# Mutating a minibinder against a pyridoxamine 5'-phosphate oxidase domain protein

The target was the pyridoxamine 5'-phosphate oxidase N-terminal domain-containing protein from Actinomadura.

Target sequence: MSLPENLDESARTVIDGNRYMTLGTSEADHRPRVSPVYFTHAGYRTFYWVSSPDARHSGNIAARPEVAIVIYDSTVEIGQGRAVYIDAVASVVPDEDLPRRCAEAFPQADPGAVAFRPDELSGDAALRLYHADATGYEVHLPGRDPRNASGIDTRRRVNPVPPS

Starting minibinder: GMTAEEEALEEEYRALLKRLQKLYKKLSAAKKALRRGDSPATRRRIARLRREMAEVYGQMQEVSGMLKVPLWMVPDMFFDDDLR

Structure prediction before any mutation:
């Protein structure tokens, strides 16, 4: 299997290769909180997850919507780590947007992906759909990576959103 | 597409999800009551609700395995007790 052609593709590979992301939110006293969430995405631009609005990270987002996201595979060999860092703004999906947003978050796949329905994420339901809209992306590129001309660990700005 | 067996399993999964969400709301309410006034009865109710939720979640995992589909669950429903 060949390496990705460029760093944008590398970011897409990392995002698509992981089921969970680490969501960073801010407590009222500015202490950081991290929460693993199972996620999906639409076009690498919008990231979706399902949580209770009573969870601490949900309350943090309601008060301070700027979030940080990291996605990485912790099981790779030492020295082979890759991570995608995402800055984003997050909020709960309003009920009126749920039909559209659920279709984005849980695209129909035959056979048999069990998608959340809007009525499972609204009204008397305990859970809600959340979205984070990315405002910027970076990848960590190890110094030993052949694509890293500097020879030292670097961060590179990337854009995993494919051209239309 | 779906067979009758797959349709029945999907309906079972959705019924379990609805039941899990109801239990979670009761747990949230019980935890709020505990913060207002600790009692042995409230602590016992919380423990019972957690056991029931664990049983329902186990059934959802079983059905999800038979459907060979991902389980759409937020892990912090069970592992993050810090409700507002």
């Amino acid at each position: 299997m060949s390496l990705p052609e460029n760093l944008d593709e590398s970011a897409r590979t990392v995002i698509d290769g992981n089921r969970y992301m680490t969501l960073g939110t801010s407590e009222a006293d500015h202490r950081p909180r991290v929460s693993p969430v199972y996620f999906t995405h639409a076009g690498y631009r919008t990231f979706y997850w399902v949580s209770s609005p009573d969870a601490r990270h949900s309350g943090n987002i309601a008060a301070r919507p700027e979030v940080a996201i990291v996605i990485y595979d912790s099981t790779v060999e030492i020295g082979q780590g890759r991570a995608v860092y995402i800055d984003a703004v997050a909020s709960v999906v309003p009920d009126e947007d749920l039909p559209r947003r659920c279709a984005e978050a849980f695209p129909q796949a035959d056979p048999g992906a069990v998608a959340f329905r809007p009525d499972e994420l609204s009204g008397d339901a305990a859970l809600r759909l959340y979205h984070a809209d990315a405002t910027g992306y970076e990848v960590h590129l190890p110094g030993r990576d052949p694509r890293n001309a500097s020879g030292i660990d670097t961060r590179r700005r990337v854009n995993p959103v494919p051209p239309s | 597409g779906m067979t009758a067996e797959e349709e029945a399993l999907e309906e079972e999964y959705r019924a379990l999800l609805k039941r899990l969400q109801k239990l979670y709301k009761k747990l949230s309410a019980a935890k709020k009551a505990l913060r207002r006034g600790d009692s042995p009865a409230t602590r016992r109710r919380i423990a019972r609700l957690r056991r029931e939720m664990a049983e329902v979640y186990g059934q959802m995992q079983e059905v999800s395995g038979m459907l060979k589909v991902p389980l759409w669950m937020v892990p912090d429903m069970f592992f993050d007790d810090d409700l507002r």

Every structure and outcome here was predicted rather than measured, and real binding may differ.

## Q21W and P75E

The first mutant combined Q21W and P75E, and the calculation disfavored it. In the binder's first helix, Gln21 had hydrogen-bonded to the target's backbone at Glu120, Ala126 and Leu127. Pro75, in the binder's third helix, had rested against target Tyr20. Tryptophan lacks glutamine's ability both to donate and to accept hydrogen bonds, but the mutant could not be placed reliably, so either mutation might have been responsible. The starting sequence remained the working design.

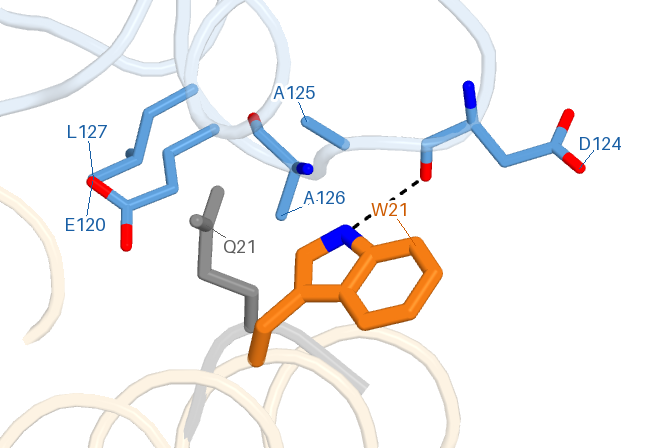
Q21W, with the old side chain gray, the new one orange, and target residues including Glu120, Ala126 and Leu127 blue. Here and below, any dashes link polar atoms that lie close in one sampled model; some don't hold up in repeat predictions, and the text doesn't count them.

## V69R and V74H

With V69R and V74H, both in the loop before the binder's third helix, the modelled interaction got stronger. Binder Val69 had lain along target Gly112, Ala113 and Val114, whereas arginine touched only Ala113. Position 74 exchanged target Val50 for Tyr20, whose ring may have suited the flat histidine. The binder also shifted, and its Trp72 let go of target Val114, so the contacts offered no simple explanation. Both mutations were carried forward.

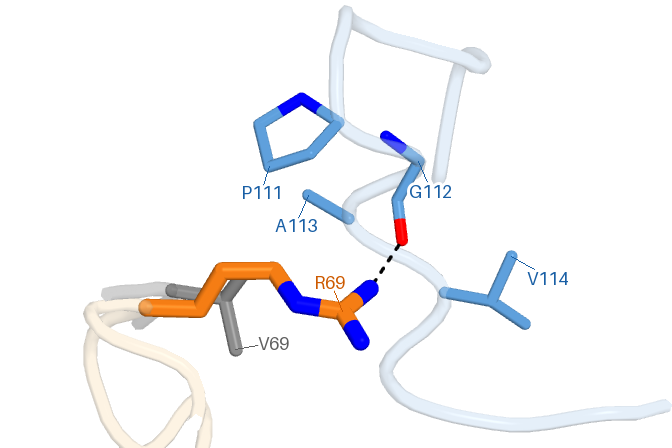
V69R beside target Gly112, Ala113 and Val114.

## R14D

R14D, in the first helix, was expected to hurt badly. Binder Arg14 had formed a salt bridge with target Glu120, despite lying near the target's positive Arg117. Aspartate probably replaced that attraction to Glu120 with repulsion, although no dependable complex emerged to show it. The mutation was dropped.

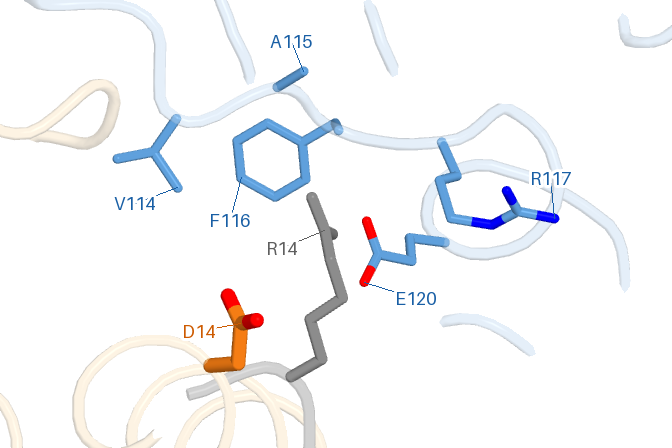
R14D with target Val114 through Arg117, and Glu120.

## S28E and F78Y

Next came S28E with F78Y, a pair strongly disfavored by the calculation. Binder Ser28 had hydrogen-bonded to target Asp54, and binder Phe78 had leaned on target Leu127. An acid facing another acid, or a hydroxyl against a nonpolar patch, could each have been costly, but the mutant's placement was too uncertain to tell. Neither mutation was kept.

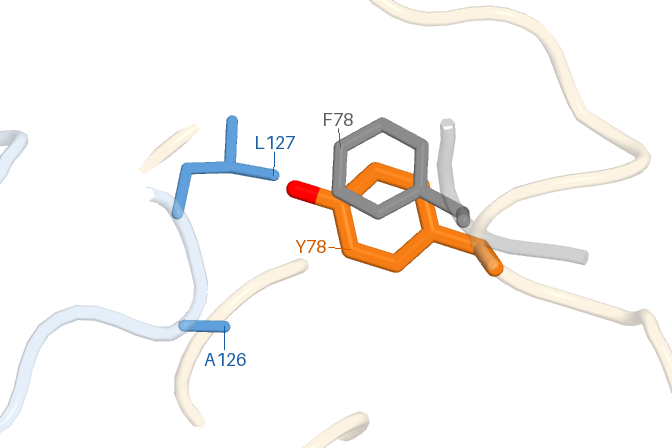
F78Y near target Ala126 and Leu127.

## L17R and D76N

L17R and D76N together weakened the modelled interaction. Leu17, in the binder's first helix, had nestled against target Phe116 and Glu120. Arginine still touched Phe116, while forming a salt bridge to Glu120 and hydrogen bonds to the target backbone at Val114 and Ala115. Binder Asn76 bonded to the backbone of target Pro36, which aspartate had only grazed. Binder Gln21 lost touch with target Ala125, but the contacts hardly explained the result. The working design stood.

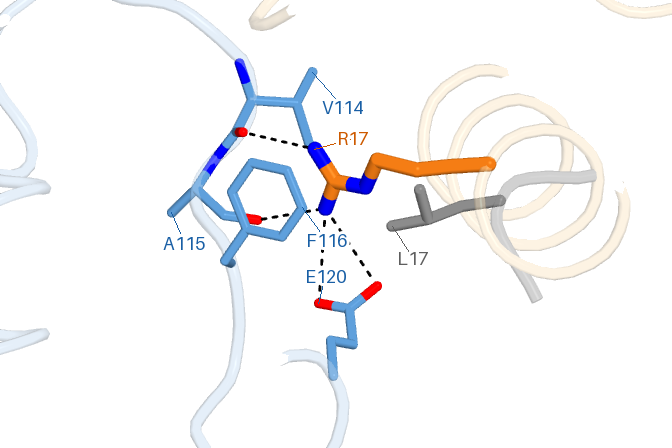
L17R among target Val114, Ala115, Phe116 and Glu120.

## R14L and W72M

The calculation heavily disfavored R14L with W72M and gave no trustworthy arrangement for the complex. Leucine could not preserve the salt bridge to target Glu120. In the binder's loop, methionine replaced a broad ring that had lain against target Thr40, Phe106 and Phe116. Either loss could have mattered, and both mutations were discarded.

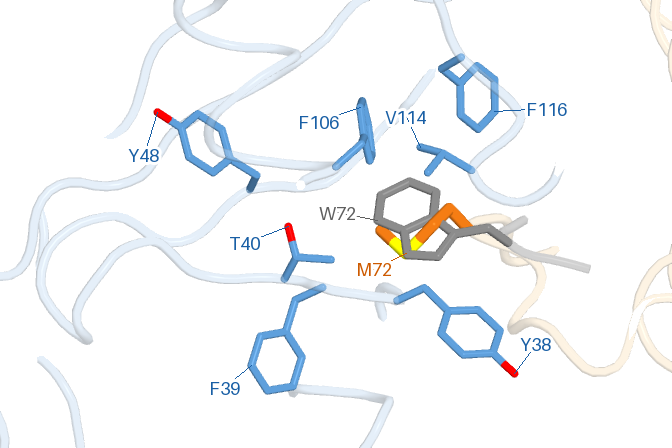
W72M with target residues including Tyr38, Thr40, Phe106 and Phe116.

## Y24L

The single mutation Y24L, in the first helix, was expected to help. Binder Tyr24 had hydrogen-bonded to target Ser52 and touched target Ala126. Leucine gave up Ser52 and settled against target Ala126 and Leu127, suggesting that a compact nonpolar fit was worth more here than the hydroxyl's bond. Elsewhere, binder Met2 reached target Gly112, and binder Asp80 met target Arg56. Y24L joined the working design.

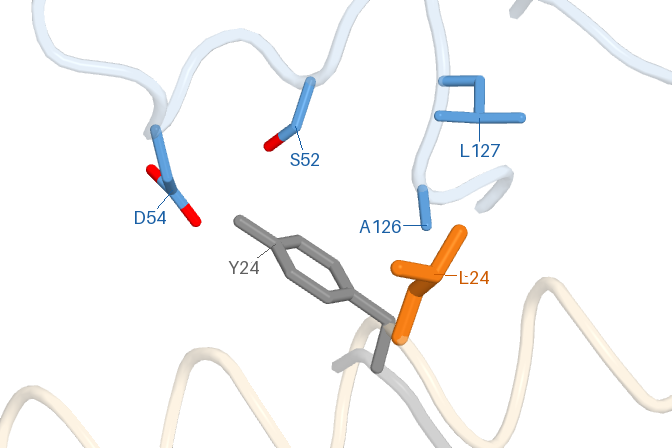
Y24L alongside target Ser52, Asp54, Ala126 and Leu127.

## E10K and F78Y

When E10K was paired with F78Y, the modelled interaction became much weaker. Binder Glu10 had only skimmed the target loop around Val114, and lysine now rested on that valine. Binder Phe78 had sat against target Val50 and Leu127, but in the shifted complex tyrosine merely brushed target Ala55 and His57. F78Y had now appeared in two strongly disfavored mutants, hinting that this nonpolar patch did not suit a hydroxyl, though neither mutant isolated it. The pair was dropped.

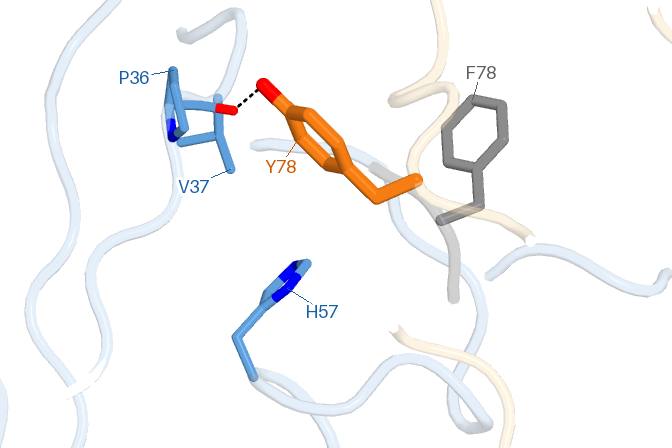
F78Y near target Pro36, Val37 and His57, with the old binder superimposed on the new pose.

## E10I and Q21M

E10I with Q21M was expected to hurt a great deal. Binder Ile10 touched target Val114, and binder Met21 stayed against target Ala126 and Leu127, but glutamine's hydrogen bonds to the target backbone were gone. The binder moved, and its Arg14 lost a bond to the backbone of Val114. New contacts, including a salt bridge from binder Glu11 to target Arg117, apparently did not compensate. The working design was unchanged.

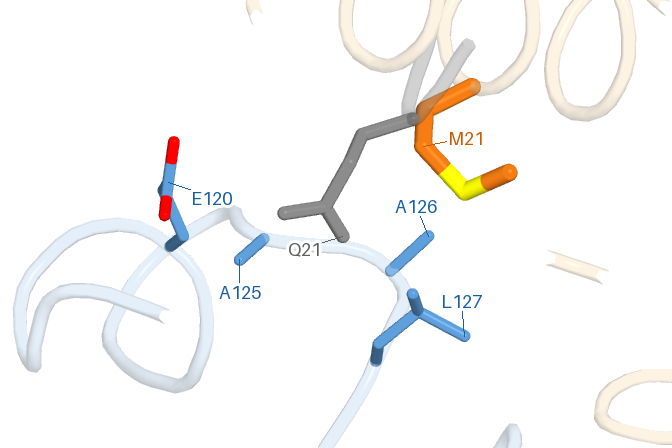
Q21M beside target Glu120, Ala125, Ala126 and Leu127.

## R14H and M77I

R14H and M77I left the modelled interaction about the same. Binder His14 made a hydrogen bond to target Glu120 in place of the salt bridge, so a polar partner for that acid may have been enough. In the third helix, binder Met77 had touched target Tyr20, Pro36 and Val37, while isoleucine found no lasting partner. A salt bridge from binder Glu11 to target Arg117 may have offset some of the losses. Neither mutation was adopted.

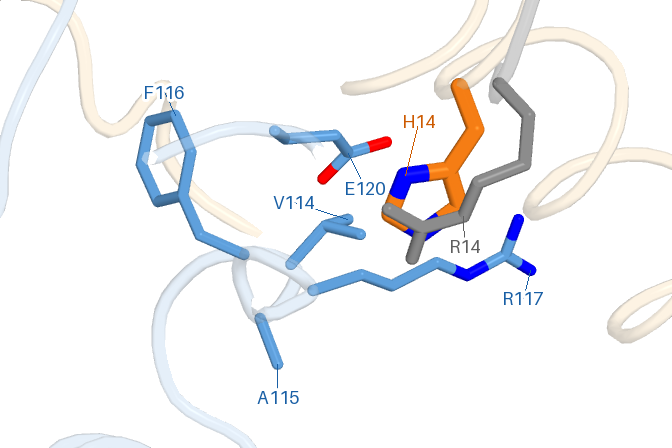
R14H with target residues including Val114, Arg117 and Glu120.

## Q21F and L24M

The mutant carrying Q21F and L24M was sharply disfavored by the calculation. Binder Met24 touched the same target residues as leucine had. Binder Phe21 covered target Glu120 and Ala125 through Leu127 but could not hydrogen-bond to their backbone, and the binder shifted. That again pointed to glutamine's amide, without isolating it. Both mutations were set aside.

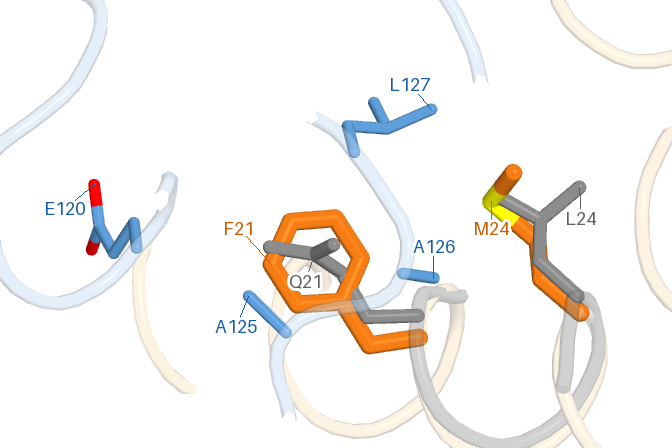
Q21F and L24M next to target Glu120, Ala125, Ala126 and Leu127.

## F79I and D81G

Near the binder's C terminus, F79I and D81G were expected to make little difference. Binder Phe79 had only grazed target Ala55, and binder Gly81 only grazed target Arg33, while the new isoleucine and the old aspartate had no consistent partners. As the complex rearranged, binder Pro70 took over from binder Arg14 in hydrogen-bonding to target Val114, so gains and losses may have balanced. The working design stayed as it was.

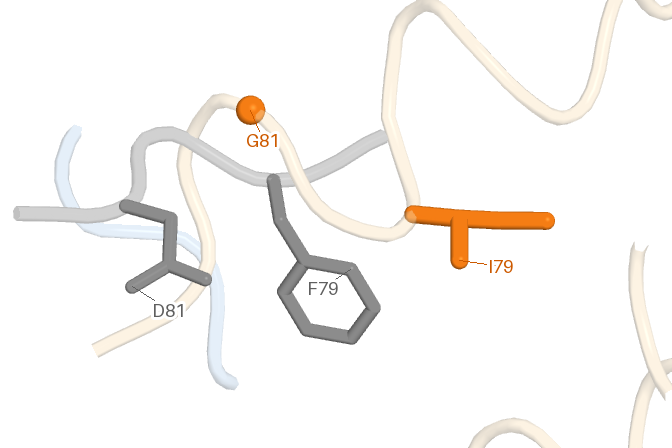
F79I and D81G, with the old binder superimposed on the new pose and no target residue near enough to draw.

## R14L and M73R

Combining R14L with M73R made the modelled interaction far weaker, and the binder's position became uncertain. Leucine removed the polar partner of target Glu120. Arginine brought a charge to the loop position where binder Met73 had lain against the ring of target Phe116. Both were plausible causes, and neither mutation was retained.

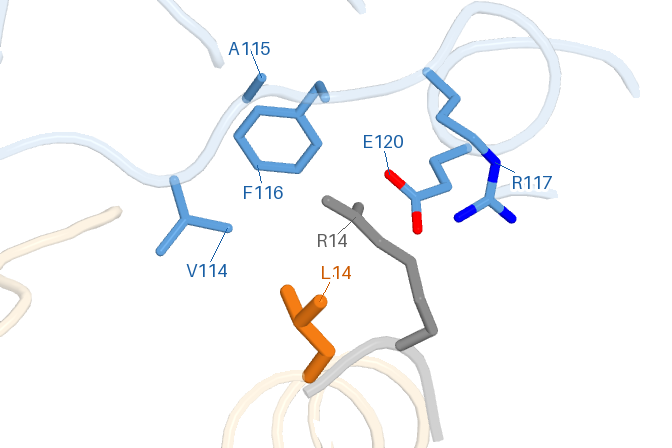
R14L near target Val114 through Arg117, and Glu120.

## E10L and R14W

The calculation strongly disfavored E10L with R14W. Binder Leu10 scarcely reached target Val114. Binder Trp14 spread across target Val114, Ala115, Phe116 and Glu120, but without arginine's salt bridge or backbone hydrogen bond. The binder moved, and its Gln21 lost the bond to Glu120. Nonpolar bulk seemed a poor substitute for those polar links, and the pair was dropped.

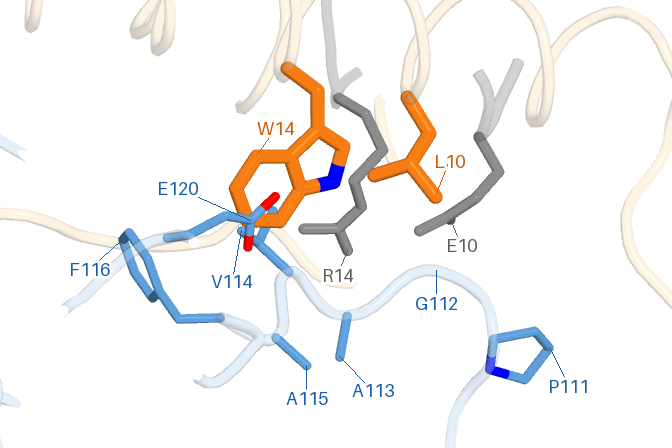
R14W and E10L along target Pro111 through Phe116, and Glu120.

## S28N and M77A

S28N together with M77A was favored by the calculation. Binder Asn28 kept serine's hydrogen bond to target Asp54 and also pressed against that residue. Binder Ala77 gave up methionine's contacts with target Tyr20, Pro36 and Val37, instead touching target Ser51 and bonding backbone to backbone with target Ser52. The small side chain may have let the chains approach, though the credit could not be divided between the mutations. Binder Tyr13 also gained a bond to the backbone of target Ala115. Both mutations entered the working design.

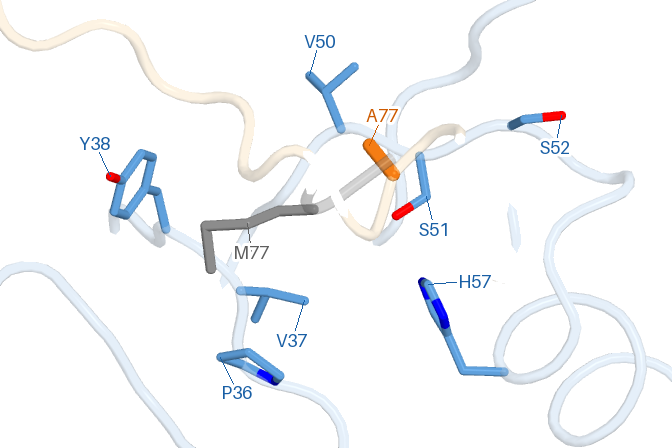
M77A with target residues including Pro36, Val37, Ser51 and Ser52.

## E10D and M73L

With E10D and M73L, the modelled interaction hardly changed. The shorter acid at binder position 10 lost target Ala113 and just brushed target Gly112. Binder Leu73 kept methionine's contacts with target Val50 and Leu127, though not Phe116, which suggested that another nonpolar side chain could serve there. The mutations were not carried forward.

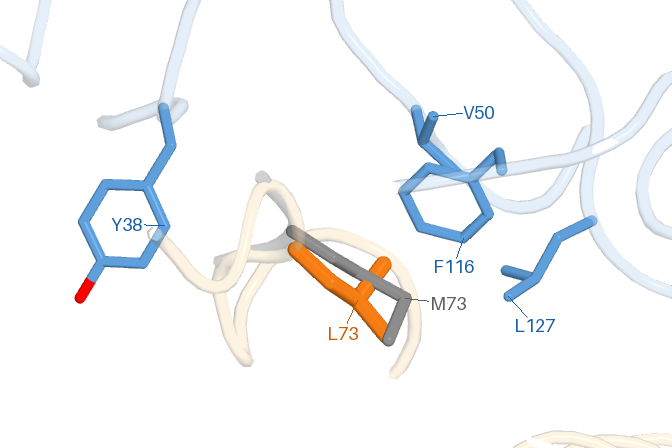
M73L among target Tyr38, Val50, Phe116 and Leu127.

## R69Y and D80N

R69Y and D80N were expected to hurt substantially. In the working design, binder Arg69 now hydrogen-bonded to the backbone of target Ala113, whereas tyrosine simply lay along that loop. Binder Asp80 had formed a salt bridge with target Arg33 and hydrogen bonds with target Arg56 and His57. Asparagine lost them all, so this basic patch probably preferred a negative charge, although the mutation at 69 could have shared the blame. Neither was kept.

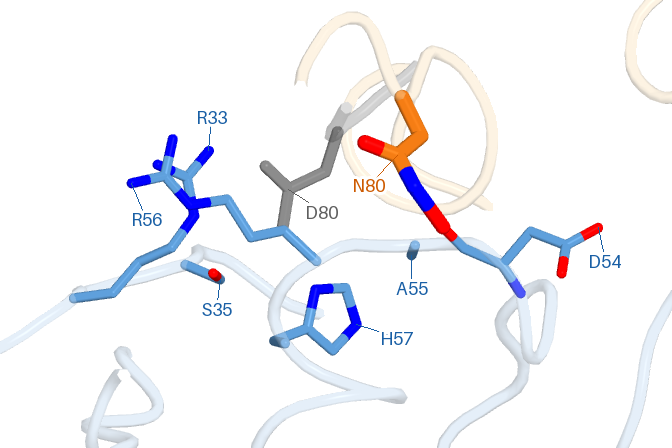
D80N with target residues including Arg33, Arg56 and His57.

## R69K

On its own, R69K weakened the modelled interaction. Lysine kept the charge and lay against target Gly112, Ala113 and Val114, but made no hydrogen bond to Ala113. Binder Tyr13 and Arg14 also lost bonds to that loop's backbone. Arginine's flat, hydrogen-donating guanidinium group therefore seemed to offer more than charge alone, and it stayed.

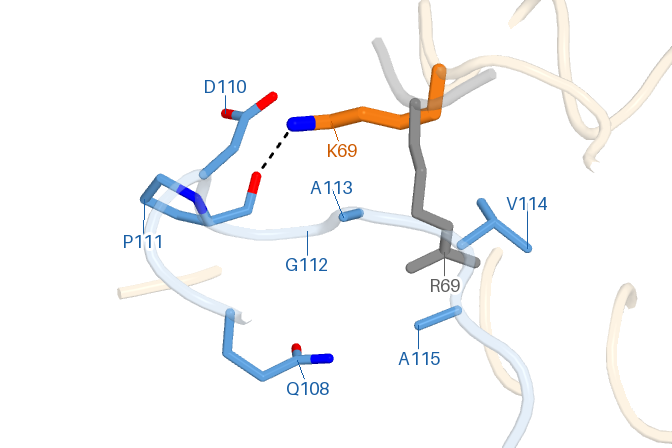
R69K beside target residues including Gly112, Ala113, Val114 and Ala115.

## The resulting design and the target's preferences

The best design overall carried Y24L, S28N, V69R, V74H and M77A. The calculation favored it over the start by a wide margin, and its interface was predicted with confidence.

Final sequence: GMTAEEEALEEEYRALLKRLQKLLKKLNAAKKALRRGDSPATRRRIARLRREMAEVYGQMQEVSGMLKRPLWMHPDAFFDDDLR

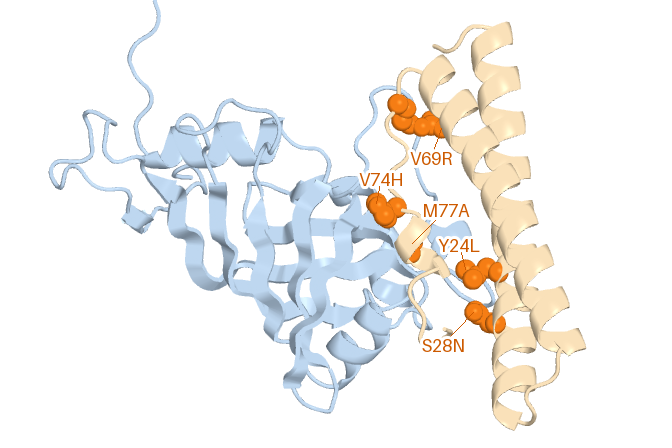
The whole final complex, with the target pale blue, the binder pale orange, and side chains that differ from the start as orange spheres.

So what did this target want from a binder? The predictions favored polar side chains that could hydrogen-bond to the backbone of its loops: glutamine at binder position 21 and arginine at 14 and 69. Position 14 also partnered target Glu120, a role histidine appeared able to fill in one double mutant. Elsewhere, the favored design placed a neutral asparagine at 28 against target Asp54 and an aspartate at 80 against target Arg33, Arg56 and His57.

Between these polar anchors, the predictions favored nonpolar contact of the appropriate size. Binder Leu24 against target Ala126 and Leu127 was the clearest case. Evidence from paired mutations was less direct, but it supported binder Leu17 against target Phe116, binder Trp72 by target Tyr38 and Phe106, and methionine or leucine at 73 by target Val50. It likewise supported histidine at 74 by target Tyr20, and a small alanine at 77 where the backbones met.

The predictions argued most directly against aspartate at 14 and lysine at 69. They also disfavored mutants that put nonpolar residues at 14 or 21, arginine at 17 or 73, an acid at 28, tyrosine at 78 or a neutral amide at 80. Added bulk did not make up for lost hydrogen bonds in these models, which preferred a binder that kept its polar anchors and fitted closely between them.